Target, a RiboL-PSP-HEPN domain-containing protein from Marinococcus (possibly a single domain of it): MNIDYHLNRAKKMADNYQKLYIIEKYMKESLVNNELESNLYFHEYIPLLNENYFDKSVKMDLYKLIKVRNKICHMEVLDIEEESLLKKCYRDIIKNNINLHSK

Starting design, a 91-residue minibinder: SRLQAILDKLEKQSDVILAKVAAALKAGNMTKAEKKSLIMASENQADKLYDLLKAVMKSKTLSKAEKKSQIATIQATTDKLEAATTKLLQS

Predicted starting complex, target first:
């Protein structure tokens, strides 16, 4: 068994999970003050997101992320489009967070 | 090709952004406003590369070799911009 190969793959998987974790945490925290249930599945949070903060195009990308989330949770390798979508959603969260704190 | 020309332009713009980020991190005296401005520049540039990536993957005129080369360049440049954002967030 080539341990270096598995370490490099594990690092990529950890990077994907980190982005997913941050996306999910940000979504959940955006709802905390709206008296909503905290025991929702990922796909159940998306329709509840305030469109003033999560515009329609971002929400559509988050809906597409559902399948990517399932692959990450099962330790499956992402293809280029899936990885790029994850990174796009992560950038949207960062930009949203920065814009909110600059106001 | 048209896509290669766009990629060359985006790479030059990315190099400018990355140089500004590296200089600011080395200097160690960024204001909060300067840090946010550099993060937004890096993120917006990565978004432009994402749009180009989609166009390259859907292109009917690029050869397989051209697609492979352009995709690799886009990914490498996007990874650099992501690393810049991470360093800025941690600074």
């Amino acid at each position: 068994m080539n341990i270096d190969y598995h370490l490099n793959r594990a690092k990529k998987m950890a990077d994907n999970y980190q982005k997913l974790y941050i996306i999910e945490k940000y979504m959940k925290e955006s709802l905390v003050n709206n008296e909503l249930e905290s025991n929702l599945y990922f796909h159940e949070y998306i329709p509840l997101l305030n469109e003033n903060y999560f515009d329609k195009s971002v929400k559509m990308d988050l809906y597409k992320l559902i399948k990517v989330r399932n692959k990450i949770c099962h330790m499956e390798v992402l293809d280029i489009e899936e990885e790029s979508l994850l990174k796009k959603c992560y950038r949207d969260i960062i930009k949203n967070n920065i814009n909110l704190h600059s106001k | 090709s048209r896509l290669q020309a766009i990629l060359d332009k985006l790479e030059k713009q990315s190099d400018v952004i990355l140089a500004k980020v590296a200089a600011a991190l080395k200097a160690g005296n960024m204001t909060k406003a300067e840090k946010k401005s550099l993060i937004m520049a890096s993120e917006n540039q990565a978004d432009k590369l994402y749009d180009l990536l989609k166009a390259v993957m859907k292109s009917k005129t690029l050869s397989k070799a051209e697609k492979k080369s352009q995709i690799a360049t886009i990914q490498a440049t996007t990874d650099k911009l992501e690393a810049a954002t991470t360093k800025l967030l941690q600074s």

The site is a helical surface of the target, running from I80 to S102 and including K19. It combines basic residues (K19, K87, K88, R91, K95) with hydrophobic ones (I80, I94, I98), and the binder faces it with helices 2 and 3. All structures and outcomes here are computed, and none has been tested experimentally. Each round makes replacements in the parent sequence, the best design up to that point, and is compared with it.

## Round 1

If A to W at position 46 and I to D at position 71 are engineered into the binder, the target is predicted to find it a far looser partner. In the parent, binder A46 lies against target R91 and binder I71 against target I80; the variant cannot be placed reliably. Crowding by tryptophan or a charge beside I80 could each be responsible.

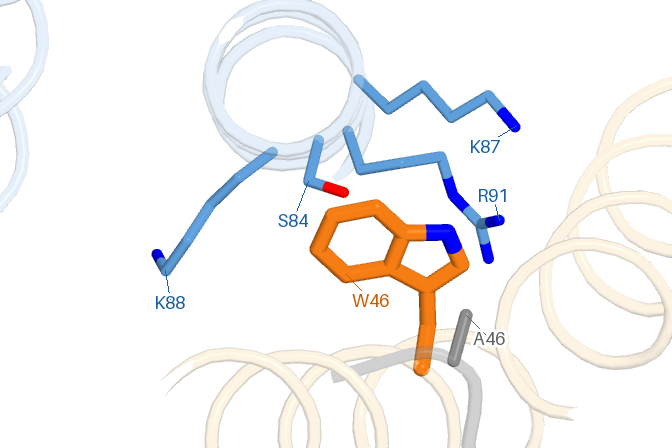
A to W at position 46 with target S84, K87, K88 and R91, showing the old side chain in gray, the new one in orange and target residues in blue. Dashes in these pictures mark polar contacts in a single prediction; the discussion ignores those that don't recur across predictions.

## Round 2

Changing M to G at position 40 loosens the binder's predicted hold. Methionine rests on target K95 and I98, whereas glycine keeps no lasting contact, and binder E43 also leaves target I94. The loss of nonpolar surface is the likely cost.

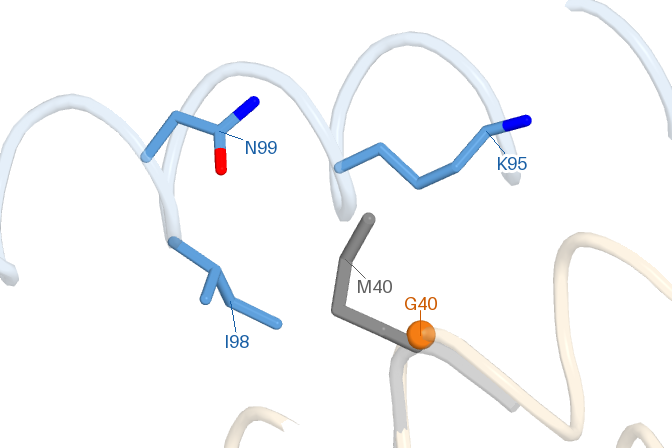
M to G at position 40, with target K95, I98 and N99.

## Round 3

The replacement Y to L at position 50 is computed to be unfavorable for binding. Tyrosine lies against target S84 and K88, while leucine meets Y90, R91 and I94 with the binder docked differently. The larger aromatic side chain may help hold the original arrangement.

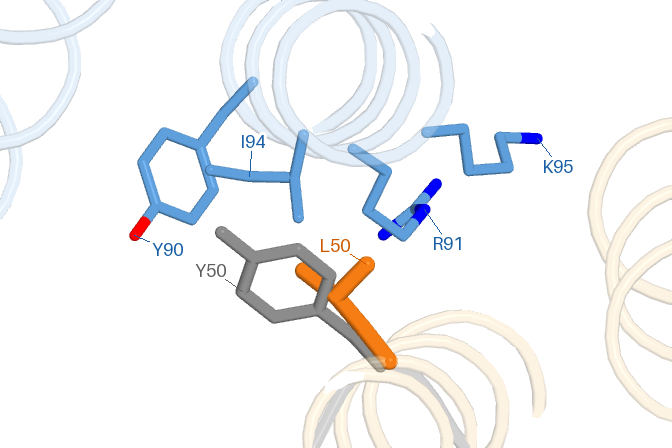
Y to L at position 50, with the old binder laid onto the new pose and target Y90, R91, I94 and K95 drawn.

## Round 4

Given A to V at position 46, the variant is expected to fall far short of the parent sequence in binding. Alanine sits against target R91, and with valine no dependable complex emerges. So modest a change having so large an effect suggests a close fit around alanine.

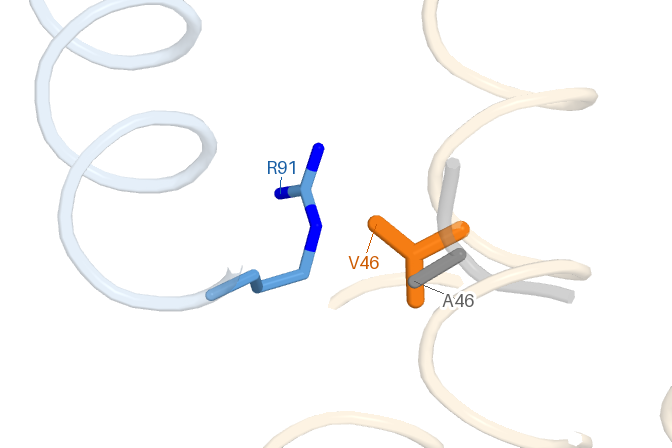
A to V at position 46, with target R91.

## Round 5

With K to D at position 36, the target is predicted to find the binder an essentially unchanged partner, and the parent stays. Lysine touches target I98 and S102, but aspartate lies by I80, at the opposite end of the site. Because the whole pose differs, the tie says little about local chemistry.

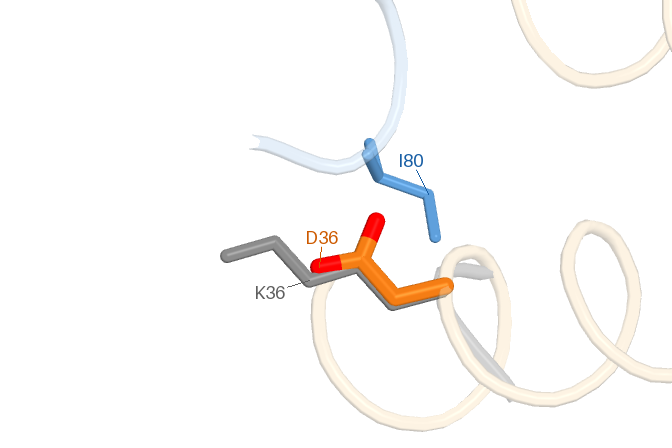
K to D at position 36, with the old binder laid onto the new pose and target I80 drawn.

## Round 6

Changing T to D at position 78 tightens the predicted hold, and this variant becomes the parent sequence. Threonine only grazes target R91, whereas aspartate forms salt bridges with K87 and R91. The gain probably comes from placing a negative charge within reach of these basic side chains.

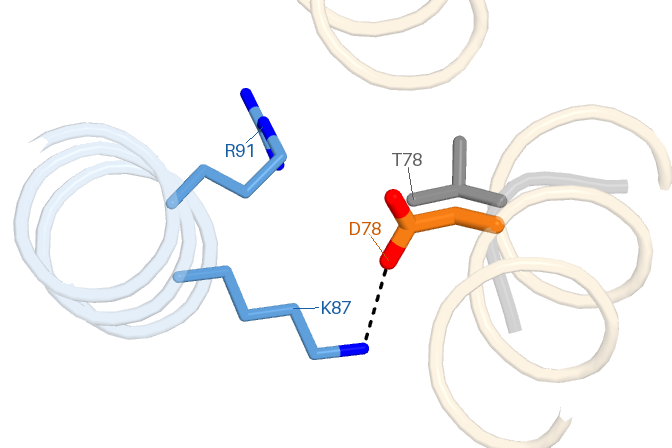
T to D at position 78, with target K87 and R91.

## Round 7

Together, E to R at position 43 and Y to D at position 50 are computed to be strongly unfavorable for binding. Binder E43 lies along target R91, I94 and K95, and Y50 covers S84 and K88; the variant has no trustworthy pose. Arginine may be repelled by the basic surface, and aspartate gives up the aromatic ring, but their effects cannot be separated.

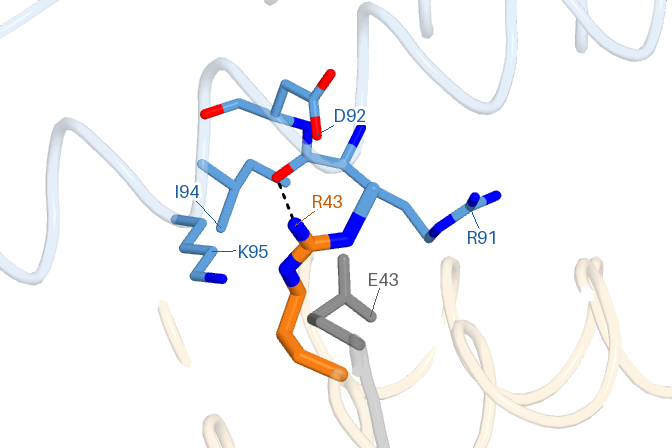
E to R at position 43, with target R91, D92, I94 and K95.

## Round 8

Given M to R at position 40 and Q to E at position 75, predicted binding falls far short of the parent's. Binder M40 contacts target K95 and I98, and Q75 only skims I80. The variant's placement is uncertain, so it offers no contacts to interpret. Either the positive charge near K95 or the negative charge near hydrophobic I80 could be at fault.

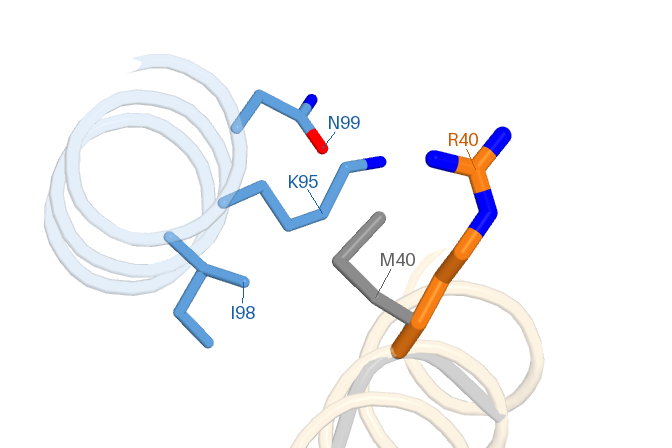
M to R at position 40, with the variant laid onto the earlier design's pose and target K95, I98 and N99 drawn.

## Round 9

If M to F at position 40 is introduced, the target is expected to find the binder about as good a partner as before, and the parent is retained. Phenylalanine keeps methionine's contacts with target K95 and I98 and also reaches N99. A sizeable nonpolar side chain seems sufficient here, with no evident benefit from the extra reach.

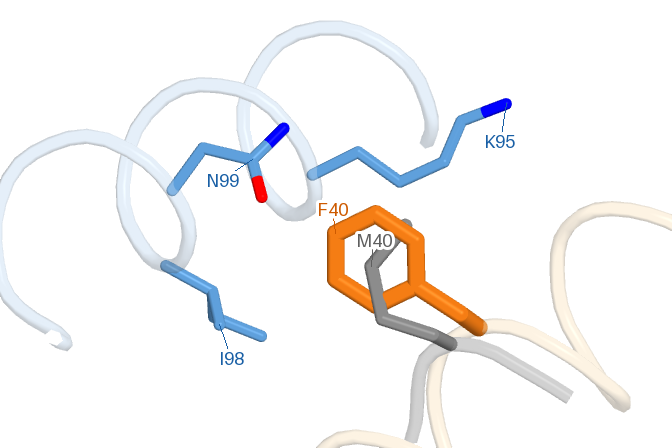
M to F at position 40, with target K95, I98 and N99.

## Round 10

Changing L to I at position 25 leaves the predicted hold much the same, and the change is not kept. This position is in binder helix 1, and neither residue makes persistent contact with the target, consistent with a neutral result.

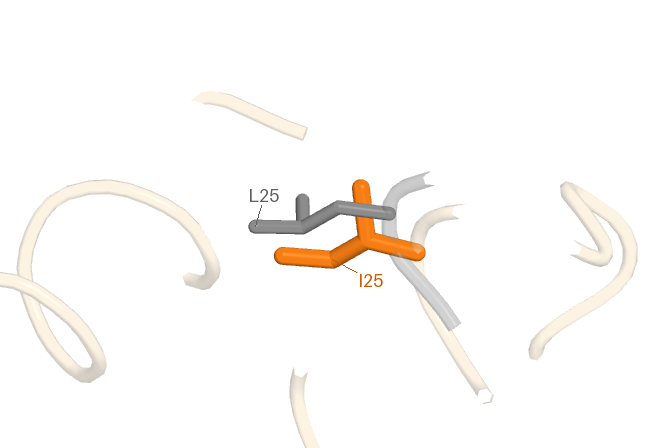
L to I at position 25, with no target residue close enough to be drawn.

## Round 11

The combination of L to E at position 53 and D to L at position 78 is computed to be unfavorable for binding. Position 53 trades nonpolar contact with target I80 for a hydrogen bond to S84. Position 78 loses its salt bridges with K87 and R91, leaving leucine just brushing R91. Undoing the charge pairing of round 6 plausibly contributes, although the loss at I80 may matter too.

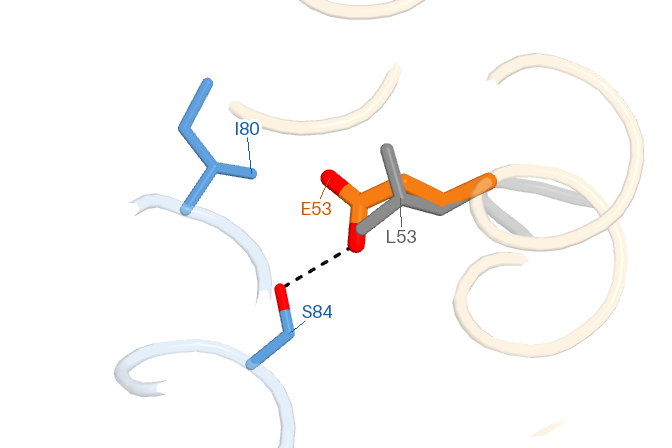
L to E at position 53, with target I80 and S84.

## Round 12

Given A to S at position 46 and E to M at position 82, the variant is expected to bind far less well than the parent. Binder A46 abuts target R91 and E82 forms a salt bridge with target K19, but the variant yields no credible complex. Serine adds little bulk, so its polarity or the loss of the K19 pairing is a likelier cause than crowding.

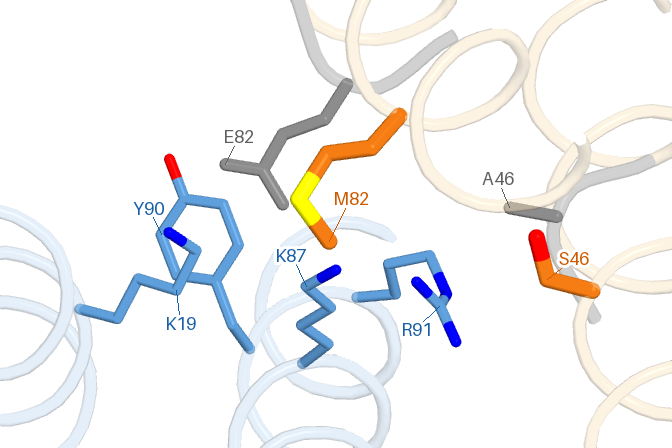
E to M at position 82 and A to S at position 46, with target K19, K87, Y90 and R91.

## Round 13

With E to I at position 43 and M to Y at position 57, the target is predicted to find the binder a tighter partner, and both replacements enter the parent sequence. Isoleucine keeps glutamate's contacts with target R91 and I94 but not K95. Tyrosine keeps methionine's contact with target E81 but not I80. Meanwhile, binder I71 and Q75 settle against I80, and binder E82 against K87.

Isoleucine may suit I94 and the aliphatic stem of R91 better than a charged group does, and helix 3 appears to sit more snugly. Neither replacement can be credited alone.

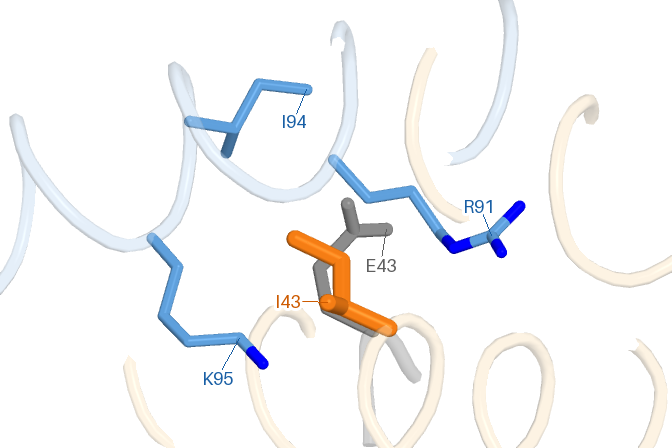
E to I at position 43, with target R91, I94 and K95.

## Round 14

Changing I to D at position 43 and A to Y at position 46 greatly loosens the predicted hold. Aspartate gives up target I94 and forms salt bridges with R91 and K95. Where alanine touches only R91, tyrosine lies against K87, K88 and R91 and hydrogen-bonds to the backbone of S84 and K88. Binder K36 and S42 also gain hydrogen bonds, to target S102 and R91 respectively.

However, binder M40 leaves target I98, and binder D47 loses its K88 contact and its salt bridge with R91. The new polar contacts apparently do not make up for those they displace.

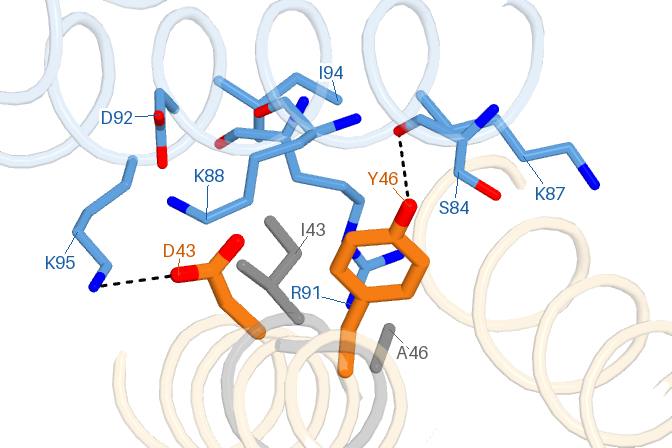
I to D at position 43 and A to Y at position 46, with target S84, K87, K88, R91, D92, I94 and K95.

## Round 15

The replacement D to S at position 47 is computed to be unfavorable for binding. Aspartate rests on target K88 and forms salt bridges with R91 and K95, despite the like charge of nearby D92. Serine scarcely reaches R91 and is probably too short to engage this patch. Binder Y57 gains contact with target I80, but Q75 slips off I80 and E82 off K87.

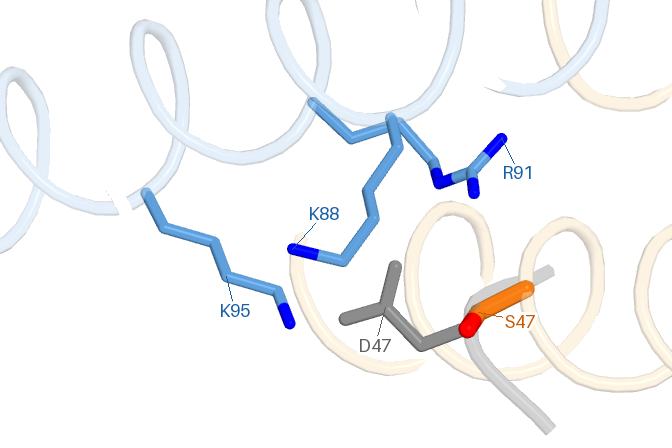
D to S at position 47, with target K88, R91 and K95.

## Round 16

Given D to H at position 47, the variant is expected to roughly equal the parent in binding, and aspartate stays. Histidine loses the salt bridges but keeps target K88 and hydrogen-bonds to D92, relieving the like-charge pairing. Binder I43, Y50 and D78 gain contacts with target K95, L85 and R91 respectively, while M40 leaves I98 and E82 leaves K87. These exchanges seem to balance, suggesting that negative charge is not essential here.

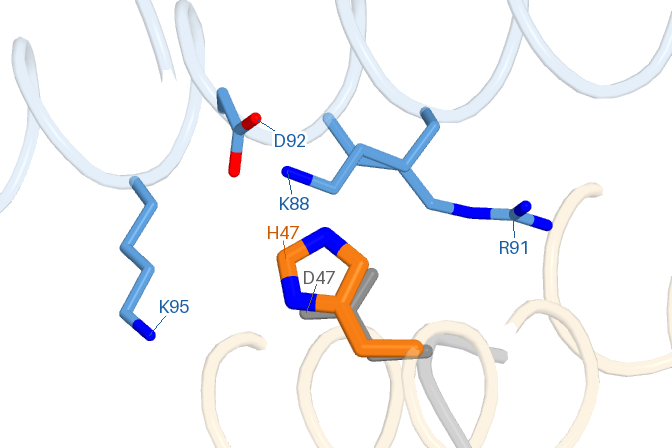
D to H at position 47, with target K88, R91, D92 and K95.

## Round 17

If I to W at position 43 is introduced, the target is predicted to find the binder a looser partner. Tryptophan retains target R91 and I94 and adds K95, and binder E82 gains a salt bridge with K87. However, binder I39 and M40 both lose target I98, so the large ring may prop this part of helix 2 away from the surface.

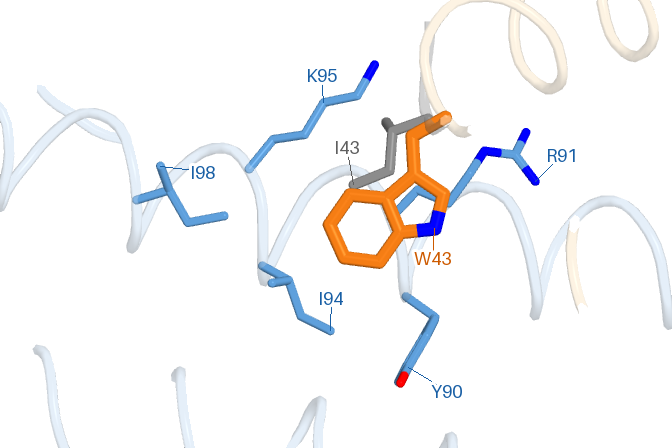
I to W at position 43, with target Y90, R91, I94, K95 and I98.

## Round 18

Changing L to F at position 89 leaves the predicted hold about level, and the parent is retained. Leucine lies just at the edge of target Y90 and I94, whereas phenylalanine sits against I94. Binder K36 loses target I98, which may offset the gain.

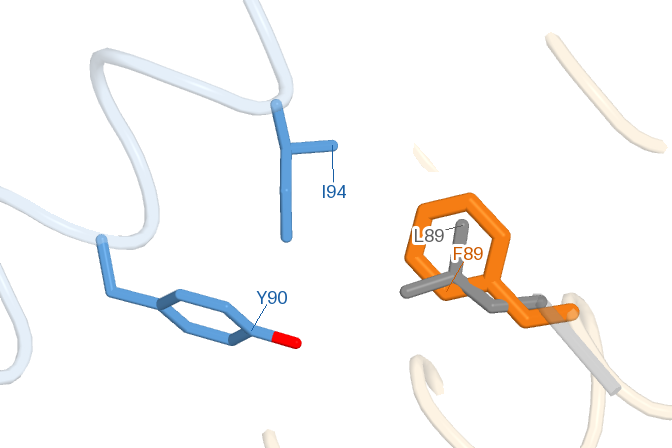
L to F at position 89, with target Y90 and I94.

## The resulting design

The best design is that of round 13, carrying T to D at position 78, E to I at position 43 and M to Y at position 57. It is predicted to bind far better than the starting design, and its interface is modelled with confidence.

Final sequence: SRLQAILDKLEKQSDVILAKVAAALKAGNMTKAEKKSLIMASINQADKLYDLLKAVYKSKTLSKAEKKSQIATIQATDDKLEAATTKLLQS

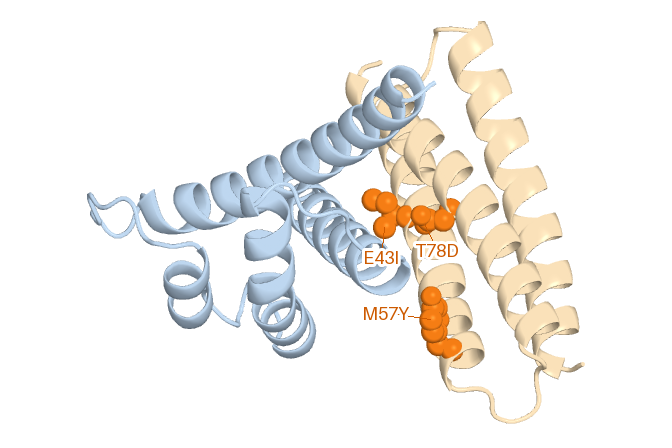
The whole final complex, with the target in pale blue, the binder in pale orange and side chains that differ from the start as orange spheres.

The predictions favor acidic binder residues facing the target's basic ones: D78 for K87 and R91, D79 for K87 and E82 for K19. Of these, only D78 is isolated as a gain. Position 47 does best with a polar side chain able to reach target K88 and its charged neighbors, with aspartate and histidine about equal.

Elsewhere they favor fitted, largely nonpolar contact: methionine or phenylalanine at 40 against target K95 and I98, isoleucine at 43 against R91 and I94, alanine at 46 against R91 and tyrosine at 50 over S84 and K88. Binder K36 and I39 also meet target I98, while L53, I71 and Q75 surround I80 and Y57 meets E81.

The predictions argue against replacing A46, shrinking the side chains at 40, 47 or 50, and placing tryptophan at 43. New charges at 40, 43, 50, 53, 71 or 75 also accompany predicted losses, though only in paired replacements. Added contacts bring no predicted gain when they cost the binder its contact with target I98.